Biochemist: One lysine stands out in a site otherwise rich in acidic side chains. It belongs to our target, an ArsR family transcriptional regulator from Halobacteria.

Target sequence: MSDAGRFDQVLEGLADPYRRQLLLALIEHNPQDDDDPDPLNIHPEGDDAHSKLNIYMGHLPKLDKMGIIEWDEDEDEIIKGPDWEEFEPLLRLIAEHKDELPKEWFEETDTD

Starting antibody Fv: VH: DVQLQESGPSLVKPSQTLSLTCSVTGDSVTSNSWSWIRKFPGNRLEYMGYVDVNGNALYNPSLKSRISITRDTSKNQYYLDLNSVTTEDTATYYCANRKGKYWGQGTLVTVSA VL: DIVLTQSPATLSVTPGNSVSLSCRASQSVYFFLHWYQQKSHESPRLLIKFADRLVSGIPSRFSGSGSGTDFTLSINSVETEDFGMYFCQQDLQWPLTFGGGTKLEIK

Here is the predicted structure of the unmutated complex.
């Protein structure tokens, strides 16, 4: 895959407010890439079917398939995936400057 | 090793409030979502409600405004209050985490005059 | 509320034989379906989550299948410790609901 196509894949992974929030939460939960990662629990609170379908049938399978995360379905937890390094530079840049960015970029809207 | 233990009265009179405590050991009450589930005579299970990691509760509409689930982080406990009970509330009450991995032993509560 | 209908209500089996238990939902729950075992005088025990994911520590003779509205719990070569009640539970939408149970008993 060309370098431009690889960047398009990075942007695709980030082209959703929920996925942005989740991946930034994963960085904050694991600020260092060490040998003892701390898994992030998935808790779709409120038990709303629409949100759960989007998360479990769309977002988590997509991020897992892309290699961004590794999803432990048994424990309902995530850690950084095998291809995390391809996404990490942009994610860390965003995390370092999040307070400088429009808040709405990280909020879910009624767009579905 | 996470363990849950229900405690409270085994007999409650109609119209009174049923109050149960779940003591959590081996995990913080703020690290999980915690549920109350009951089993009626005849093996019917009902998911009554839970309190989430942020302390927000969700209740089964069948219980309307009779139910309250709260927690106390300093005691590492969470609670069930069920108001205005009738004999139809006779059941074995279980505390459990929301995902169903950990369960208490259950406590039989009989509602009788 | 999503109604879960389990069949049969009672299933008699000789140890060593295999069985399948059915759970049918009144509407699609996709893969948000869990299976519990409850033996006499015990609390429920989670066996299978998300239709087909075996819980850590549960014997491999247990397996789950299905999606949408039709789900099956299979026990390959039933052992004497497996007798008891089995419940399915949907986890798609509130209120979460359980099936009426299947009693697995010795033939």
């Amino acid at each position: 895959m060309s370098d431009a196509g690889r960047f398009d894949q990075v942007l695709e992974g980030l082209a959703d407010p929920y996925r942005r929030q989740l991946l930034l939460a994963l960085i904050e939960h694991n600020p260092q890439d060490d040998d003892d990662p701390d898994p992030l629990n998935i808790h779709p609170e409120g038990d709303d079917a629409h949100s759960k379908l989007n998360i479990y049938m769309g977002h988590l399978p997509k991020l897992d398939k892309m290699g961004i995360i590794e999803w432990d379905e048994d424990e309902d937890e995530i850690i950084k995936g095998p291809d995390w390094e391809e996404f990490e530079p942009l994610l860390r840049l965003i995390a370092e400057h999040k307070d400088e960015l429009p808040k709405e970029w990280f909020e879910e809207t009624d767009t579905d | 090793d996470v363990q849950l233990q229900e405690s409270g009265p085994s007999l409650v009179k109609p119209s009174q409030t049923l109050s149960l405590t779940c003591s959590v050991t081996g995990d913080s009450v703020t690290s999980n979502s915690w549920s109350w589930i009951r089993k009626f005579p005849g093996n019917r299970l009902e998911y009554m409600g839970y309190v989430d990691v942020n302390g927000n509760a969700l209740y089964n509409p069948s219980l309307k405004s009779r139910i309250s689930i709260t927690r106390d982080t300093s005691k590492n406990q969470y609670y069930l209050d069920l108001n205005s009970v009738t004999t139809e509330d006779t059941a074995t009450y279980y505390c459990a985490n929301r995902k169903g991995k950990y369960w208490g032993q259950g406590t039989l509560v009989t509602v009788s005059a | 509320d999503i109604v879960l209908t389990q069949s049969p209500a009672t299933l008699s089996v000789t140890p060593g034989n295999s069985v399948s238990l059915s759970c049918r939902a009144s509407q699609s729950v996709y893969f948000f379906l869990h299976w519990y075992q409850q033996k006499s005088h015990e609390s429920p025990r989670l066996l299978i989550k998300f239709a087909d994911r075996l819980v850590s520590g549960i014997p491999s003779r247990f397996s789950g299948s299905g999606s949408g509205t039709d789900f099956t719990l299979s026990i390959n070569s039933v052992e004497t410790e497996d007798f008891g009640m089995y419940f399915c539970q949907q986890d798609l939408q509130w209120p979460l609901t359980f099936g009426g149970g299947t009693k697995l008993e010795i033939k």

How do they meet?

Structural biologist: That lysine, K52, shares a helical surface with L53, Y56 and M57, which the light chain covers. The heavy chain reaches D47 in a loop and D76 in a strand. Every structure and outcome here is computed, not measured. H: and L: mark the antibody's heavy and light chains, each numbered sequentially, and unprefixed residues are the target's.

Biochemist: What comes of H:K101H in CDR-H3 with L:D91Q in CDR-L3?

Structural biologist: The predicted effect is strongly negative. H:K101 only grazes E75, but L:D91 forms a salt bridge and a backbone hydrogen bond with K52. Glutamine lacks the charge for that bridge, a plausible cost, though the mutant has no reliable pose to inspect.

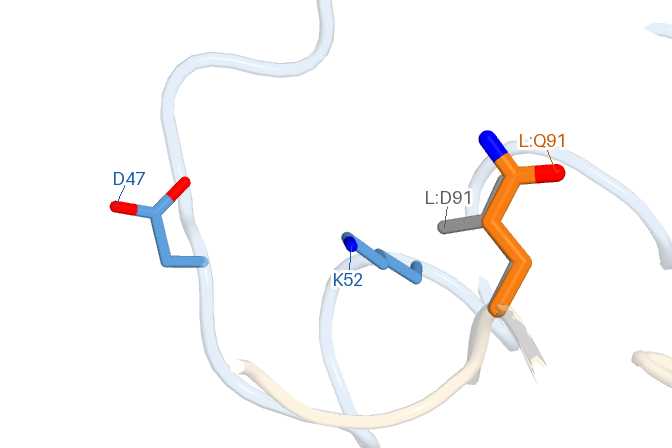
L:D91Q near D47 and K52, with the old side chain gray, the new one orange and target residues blue. Throughout, dashed lines are the polar contacts of just the one model drawn; the discussion ignores those that don't recur across predictions.

Biochemist: And H:T30R with H:S33I, both in CDR-H1?

Structural biologist: The modelled interface improves, making this the current lead. Neither original residue holds a steady contact. Isoleucine now packs against N41 and P44, while arginine brushes D35 and P37. Added packing and a positive charge near an acidic loop could both help.

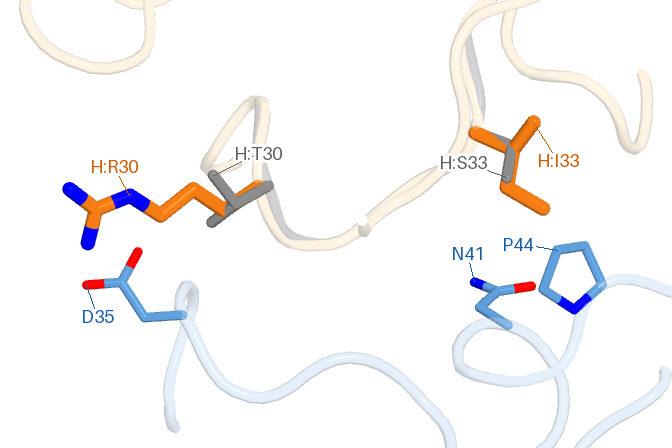
H:S33I and H:T30R with D35, N41 and P44, the old binder laid onto the new pose.

Biochemist: Suppose that design takes H:S28L in CDR-H1 and L:D91M.

Structural biologist: The interface deteriorates sharply, and the model cannot place the antibody with confidence. H:S28 lies against D34 and hydrogen-bonds to D35, while L:D91 pairs with K52. Both polar side chains become hydrophobic, which probably suits these charged partners poorly.

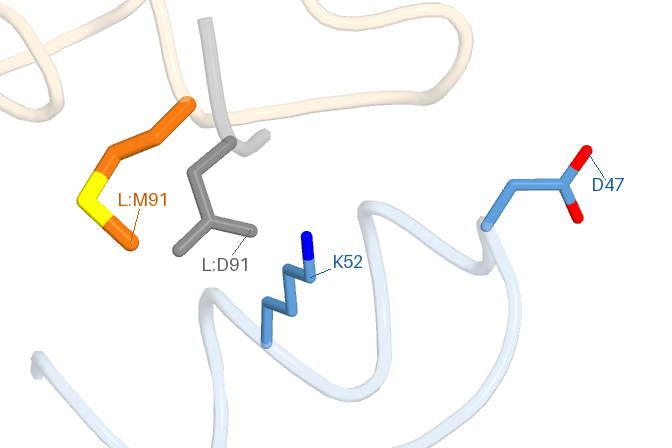
L:D91M beside D47 and K52.

Biochemist: What about H:K99R in CDR-H3 and L:K49R in the framework?

Structural biologist: The predicted effect is positive, and both join the current lead. H:R99 keeps the salt bridge to D76 and adds packing on L40. L:R49 retains the hydrogen bond to the D74 backbone, shifting its packing from D74 to D76. Nearby, H:R98 gains a hydrogen bond to H43, though L:W94 loses a backbone bond to D47. Arginine's broad guanidinium group may suit this acidic patch better than lysine's amine.

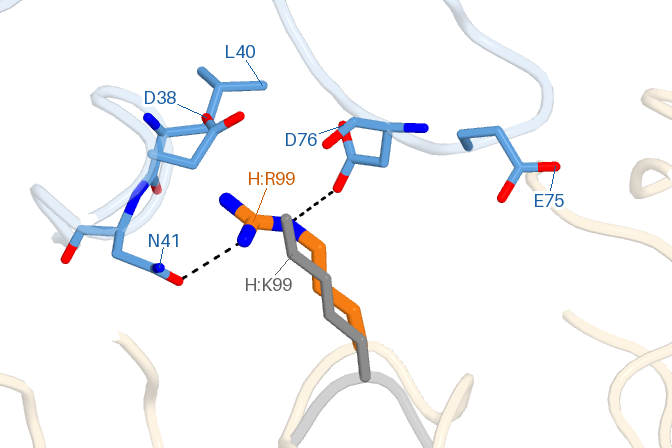
H:K99R among D38, L40, N41, E75 and D76.

Biochemist: How does it fare with H:S31L in CDR-H1, H:R99S and L:L96A in CDR-L3?

Structural biologist: The modelled interface deteriorates greatly. Serine at H:99 holds neither L40 nor D76, and H:R98 loses H43. H:L31 still packs on P37 but lacks the backbone bond to N41, while L:A96 gives up faint contacts with D47 and K52. I suspect the lost salt bridge most, without being able to isolate it.

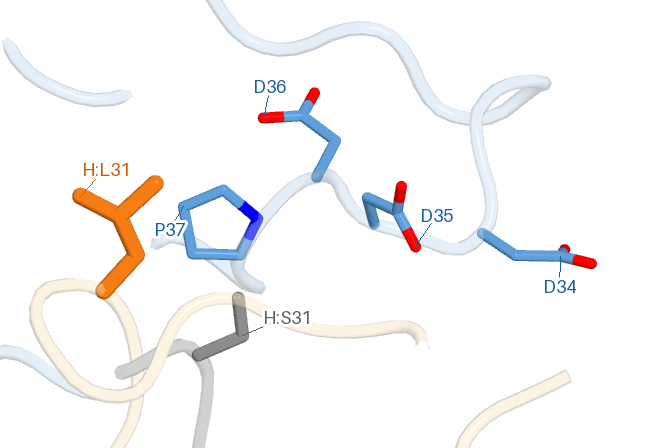
H:S31L alongside D34, D35, D36 and P37.

Biochemist: Take H:Y50D in CDR-H2 with L:Y30L in CDR-L1.

Structural biologist: That has a large negative predicted effect, leaving the binding mode uncertain. In the current lead, H:Y50 packs against D47 and hydrogen-bonds to it, so aspartate would put like charges together. L:Y30 covers L53 and M57. Leucine is at least compatible with that hydrophobic surface, making H:Y50D the likelier cause.

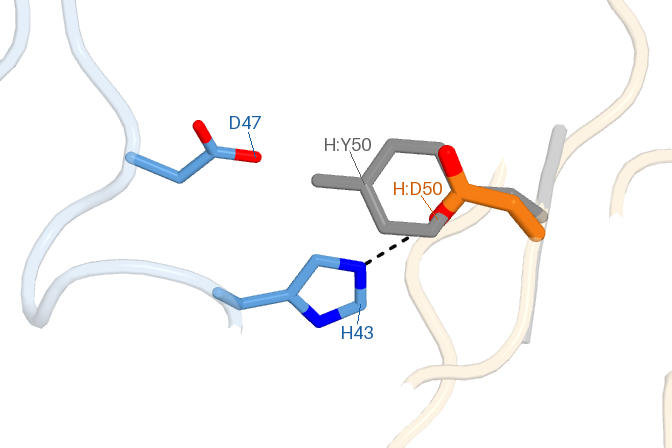
H:Y50D near H43 and D47.

Biochemist: And H:S28R together with H:R99F?

Structural biologist: The modelled interface deteriorates. H:R28 packs on D35 where serine meets D34. Phenylalanine at H:99 rests on H43, abandoning L40 and the D76 salt bridge, and H:R98 loses its own hold on H43. Bulk apparently does not replace charge here.

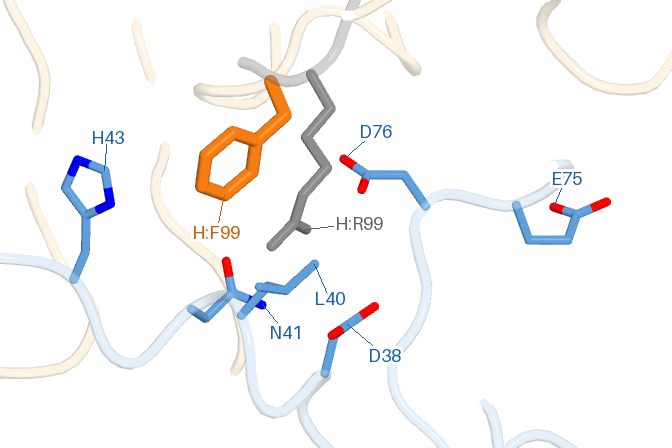
H:R99F with D38, L40, N41, H43, E75 and D76.

Biochemist: What happens with H:S28D and L:Y30R?

Structural biologist: The predicted effect is severely negative, and no trustworthy pose emerges. Aspartate replaces a serine lying against the acidic D34, and arginine brings charge to where tyrosine covers L53 and M57. Either mismatch could be responsible.

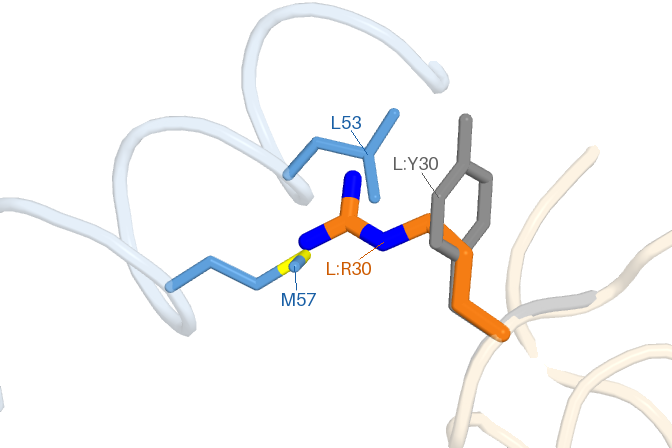
L:Y30R by L53 and M57, the variant laid onto the earlier design's pose.

Biochemist: H:R30T and L:R49K would restore starting residues. What then?

Structural biologist: The predicted effect is negative. Threonine loses the light touch on D35 and P37. Lysine still packs on D76 but drops the hydrogen bond to the D74 backbone. At least one of these arginines seems to contribute, and both stay.

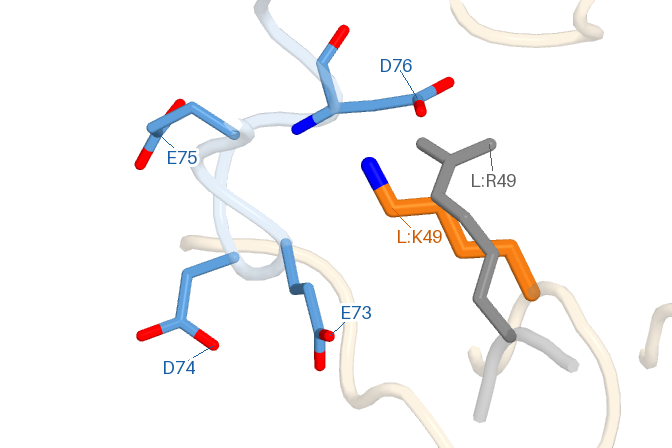
L:R49K beside E73, D74, E75 and D76.

Biochemist: How about H:R30K with H:I33Q?

Structural biologist: Here the modelled interface deteriorates. Lysine skims D35 and P37 much as arginine does, but glutamine merely grazes N41, where isoleucine packs on both N41 and H43. H:R98 loses H43 and L:S56 its hydrogen bond to E75, although H:V53 picks up I42. The contacts point to H:33, where a branched hydrophobic side chain seems to fit better.

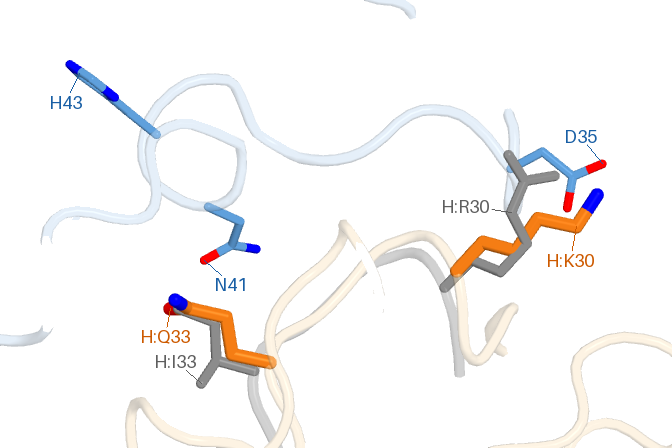
H:I33Q and H:R30K near D35, N41 and H43.

Biochemist: What of H:S31H plus L:F50L in CDR-L2?

Structural biologist: The effect is predicted to be negative. Histidine keeps the backbone bond to N41 and trades packing on P37 for packing and a hydrogen bond at D35. Leucine, like phenylalanine, packs on Y56. Elsewhere L:Y30 loses M57 and L:S56 loses E75, but the contacts at the mutated positions offer no clear explanation.

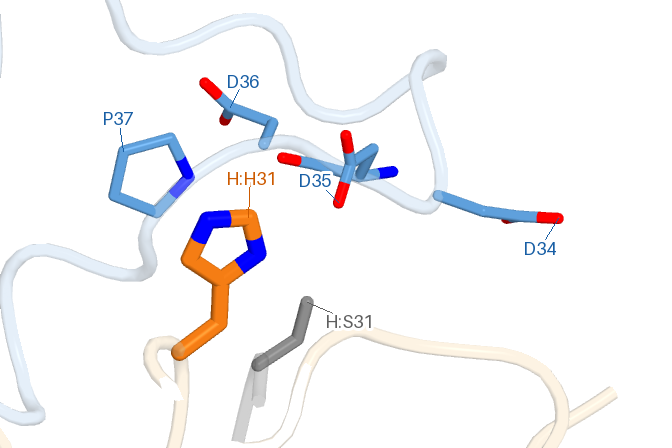
H:S31H next to D34, D35, D36 and P37.

Biochemist: Consider L:F32L in CDR-L1, with L:F50R and L:R53K in CDR-L2.

Structural biologist: The modelled interface improves, and all three enter the current lead. L:R50 preserves the packing on Y56 and adds a salt bridge to D76, so arginine can serve an aromatic and an acidic neighbour at once. L:L32 keeps L53 and Y56 but releases K52, and L:K53 packs on E73 without the former salt bridge. L:F31 gains L53 as L:Y30 loses M57. The new bridge is a tempting explanation, but the credit belongs to the set.

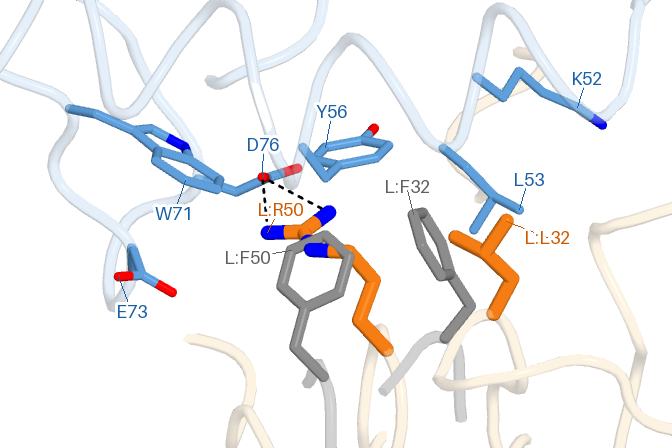
L:F50R and L:F32L with K52, L53, Y56, W71, E73 and D76.

Biochemist: What does H:D27V in CDR-H1 do alongside L:Y30V?

Structural biologist: The predicted effect is neutral, so neither is kept. H:27 goes from no steady contact to brushing D34, and H:R99 loses a hydrogen bond to Y56. Valine at L:30 packs on L53 just as tyrosine does, suggesting the ring is dispensable in this background.

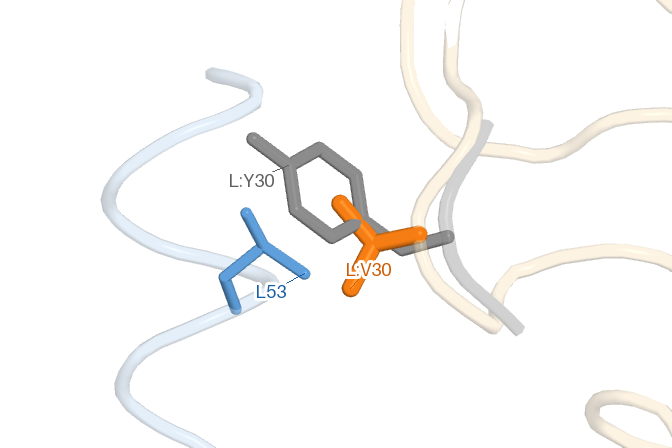
L:Y30V against L53.

Biochemist: And the combination of H:R99K, L:R49E and L:D91N?

Structural biologist: The modelled interface deteriorates drastically. In the current lead, H:R99 and L:R49 both form salt bridges to D76. Lysine now only skims E75 and D76, losing L40 and Y56, while glutamate brings negative charge to an acidic patch and scarcely reaches D74. L:N91 keeps the backbone bond to K52 but not the salt bridge. New contacts from L:R50 and L:K53 apparently cannot make up for the broken charge pairs.

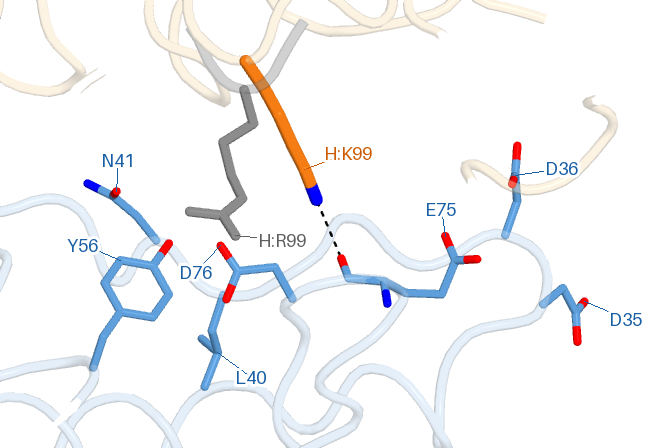
H:R99K with D35, D36, L40, N41, Y56, E75 and D76.

Biochemist: What if L:R50F is paired with L:D91Q?

Structural biologist: The predicted effect is negative. Phenylalanine spreads over Y56, W71 and E73 but forfeits the D76 salt bridge. Glutamine retains only the backbone bond to K52. H:R98 loses D47 and H43, though H:R99 finds D38 and N41. Neutralizing L:91 removes a like-charge encounter with D47, yet pairing with K52 seems to be worth more.

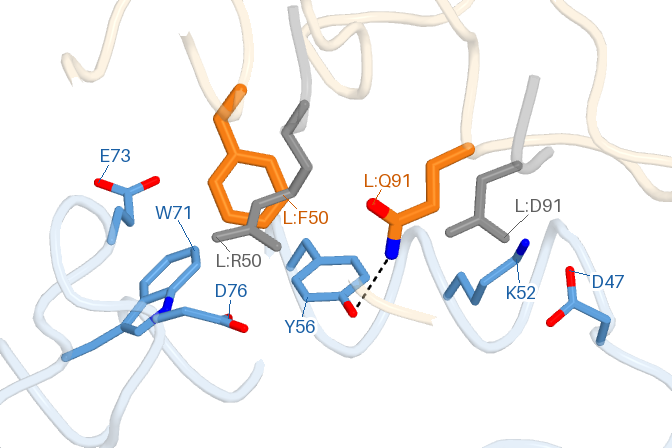
L:R50F and L:D91Q with D47, K52, Y56, W71, E73 and D76.

Biochemist: How does the design respond to L:L32F and L:R49K?

Structural biologist: Its modelled interface deteriorates. Phenylalanine regains K52, and lysine keeps the D76 salt bridge while adding contacts with D74. L:F31 loses L53 and L:S56 loses E75, but with gains as well as losses, the contacts do not settle why.

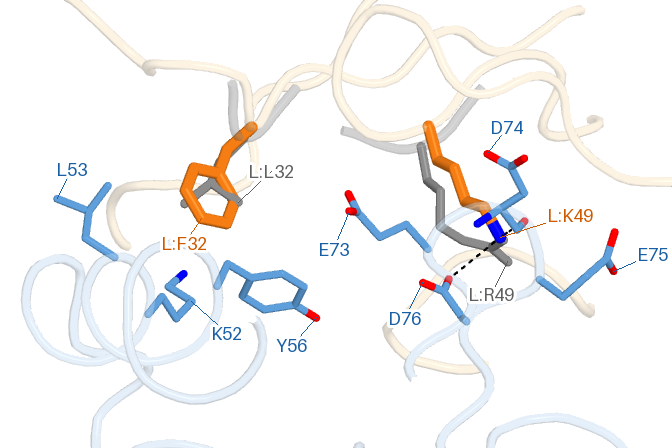
L:R49K and L:L32F with K52, L53, Y56, E73, D74, E75 and D76.

Biochemist: Which design comes out best overall?

Structural biologist: The one carrying H:T30R, H:S33I, H:K99R, L:F32L, L:K49R, L:F50R and L:R53K. Its modelled interface is confidently placed and greatly improved over the start.

Final sequence: VH: DVQLQESGPSLVKPSQTLSLTCSVTGDSVRSNIWSWIRKFPGNRLEYMGYVDVNGNALYNPSLKSRISITRDTSKNQYYLDLNSVTTEDTATYYCANRRGKYWGQGTLVTVSA VL: DIVLTQSPATLSVTPGNSVSLSCRASQSVYFLLHWYQQKSHESPRLLIRRADKLVSGIPSRFSGSGSGTDFTLSINSVETEDFGMYFCQQDLQWPLTFGGGTKLEIK

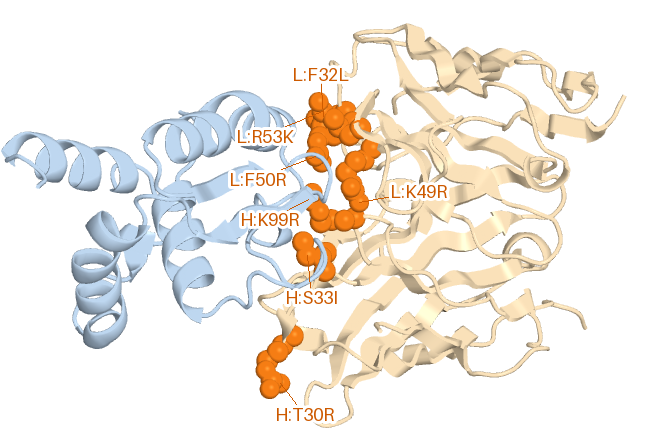
The whole final complex, target pale blue and binder pale orange, with side chains that differ from the start as orange spheres.

Biochemist: So what does this target want from a binder?

Structural biologist: The predictions favor charges matched to each patch. D76 draws arginines at H:99, L:49 and L:50, which also pack against the target, while K52 calls for aspartate at L:91. D47 is held by a salt bridge from H:R98 and a hydrogen bond from H:Y50, with H:L58 and L:W94 packed around it. Hydrophobic side chains at L:30, L:31, L:32 and L:92 cover the helical face around L53, and isoleucine at H:33 fits against N41 and H43.

They disfavor neutralizing L:91 or H:99, placing acids at H:28, H:50 or L:49 near the target's own acids, and putting charge at L:30. Since these mutations all come in groups, the overall pattern is firmer than the verdict on any single position.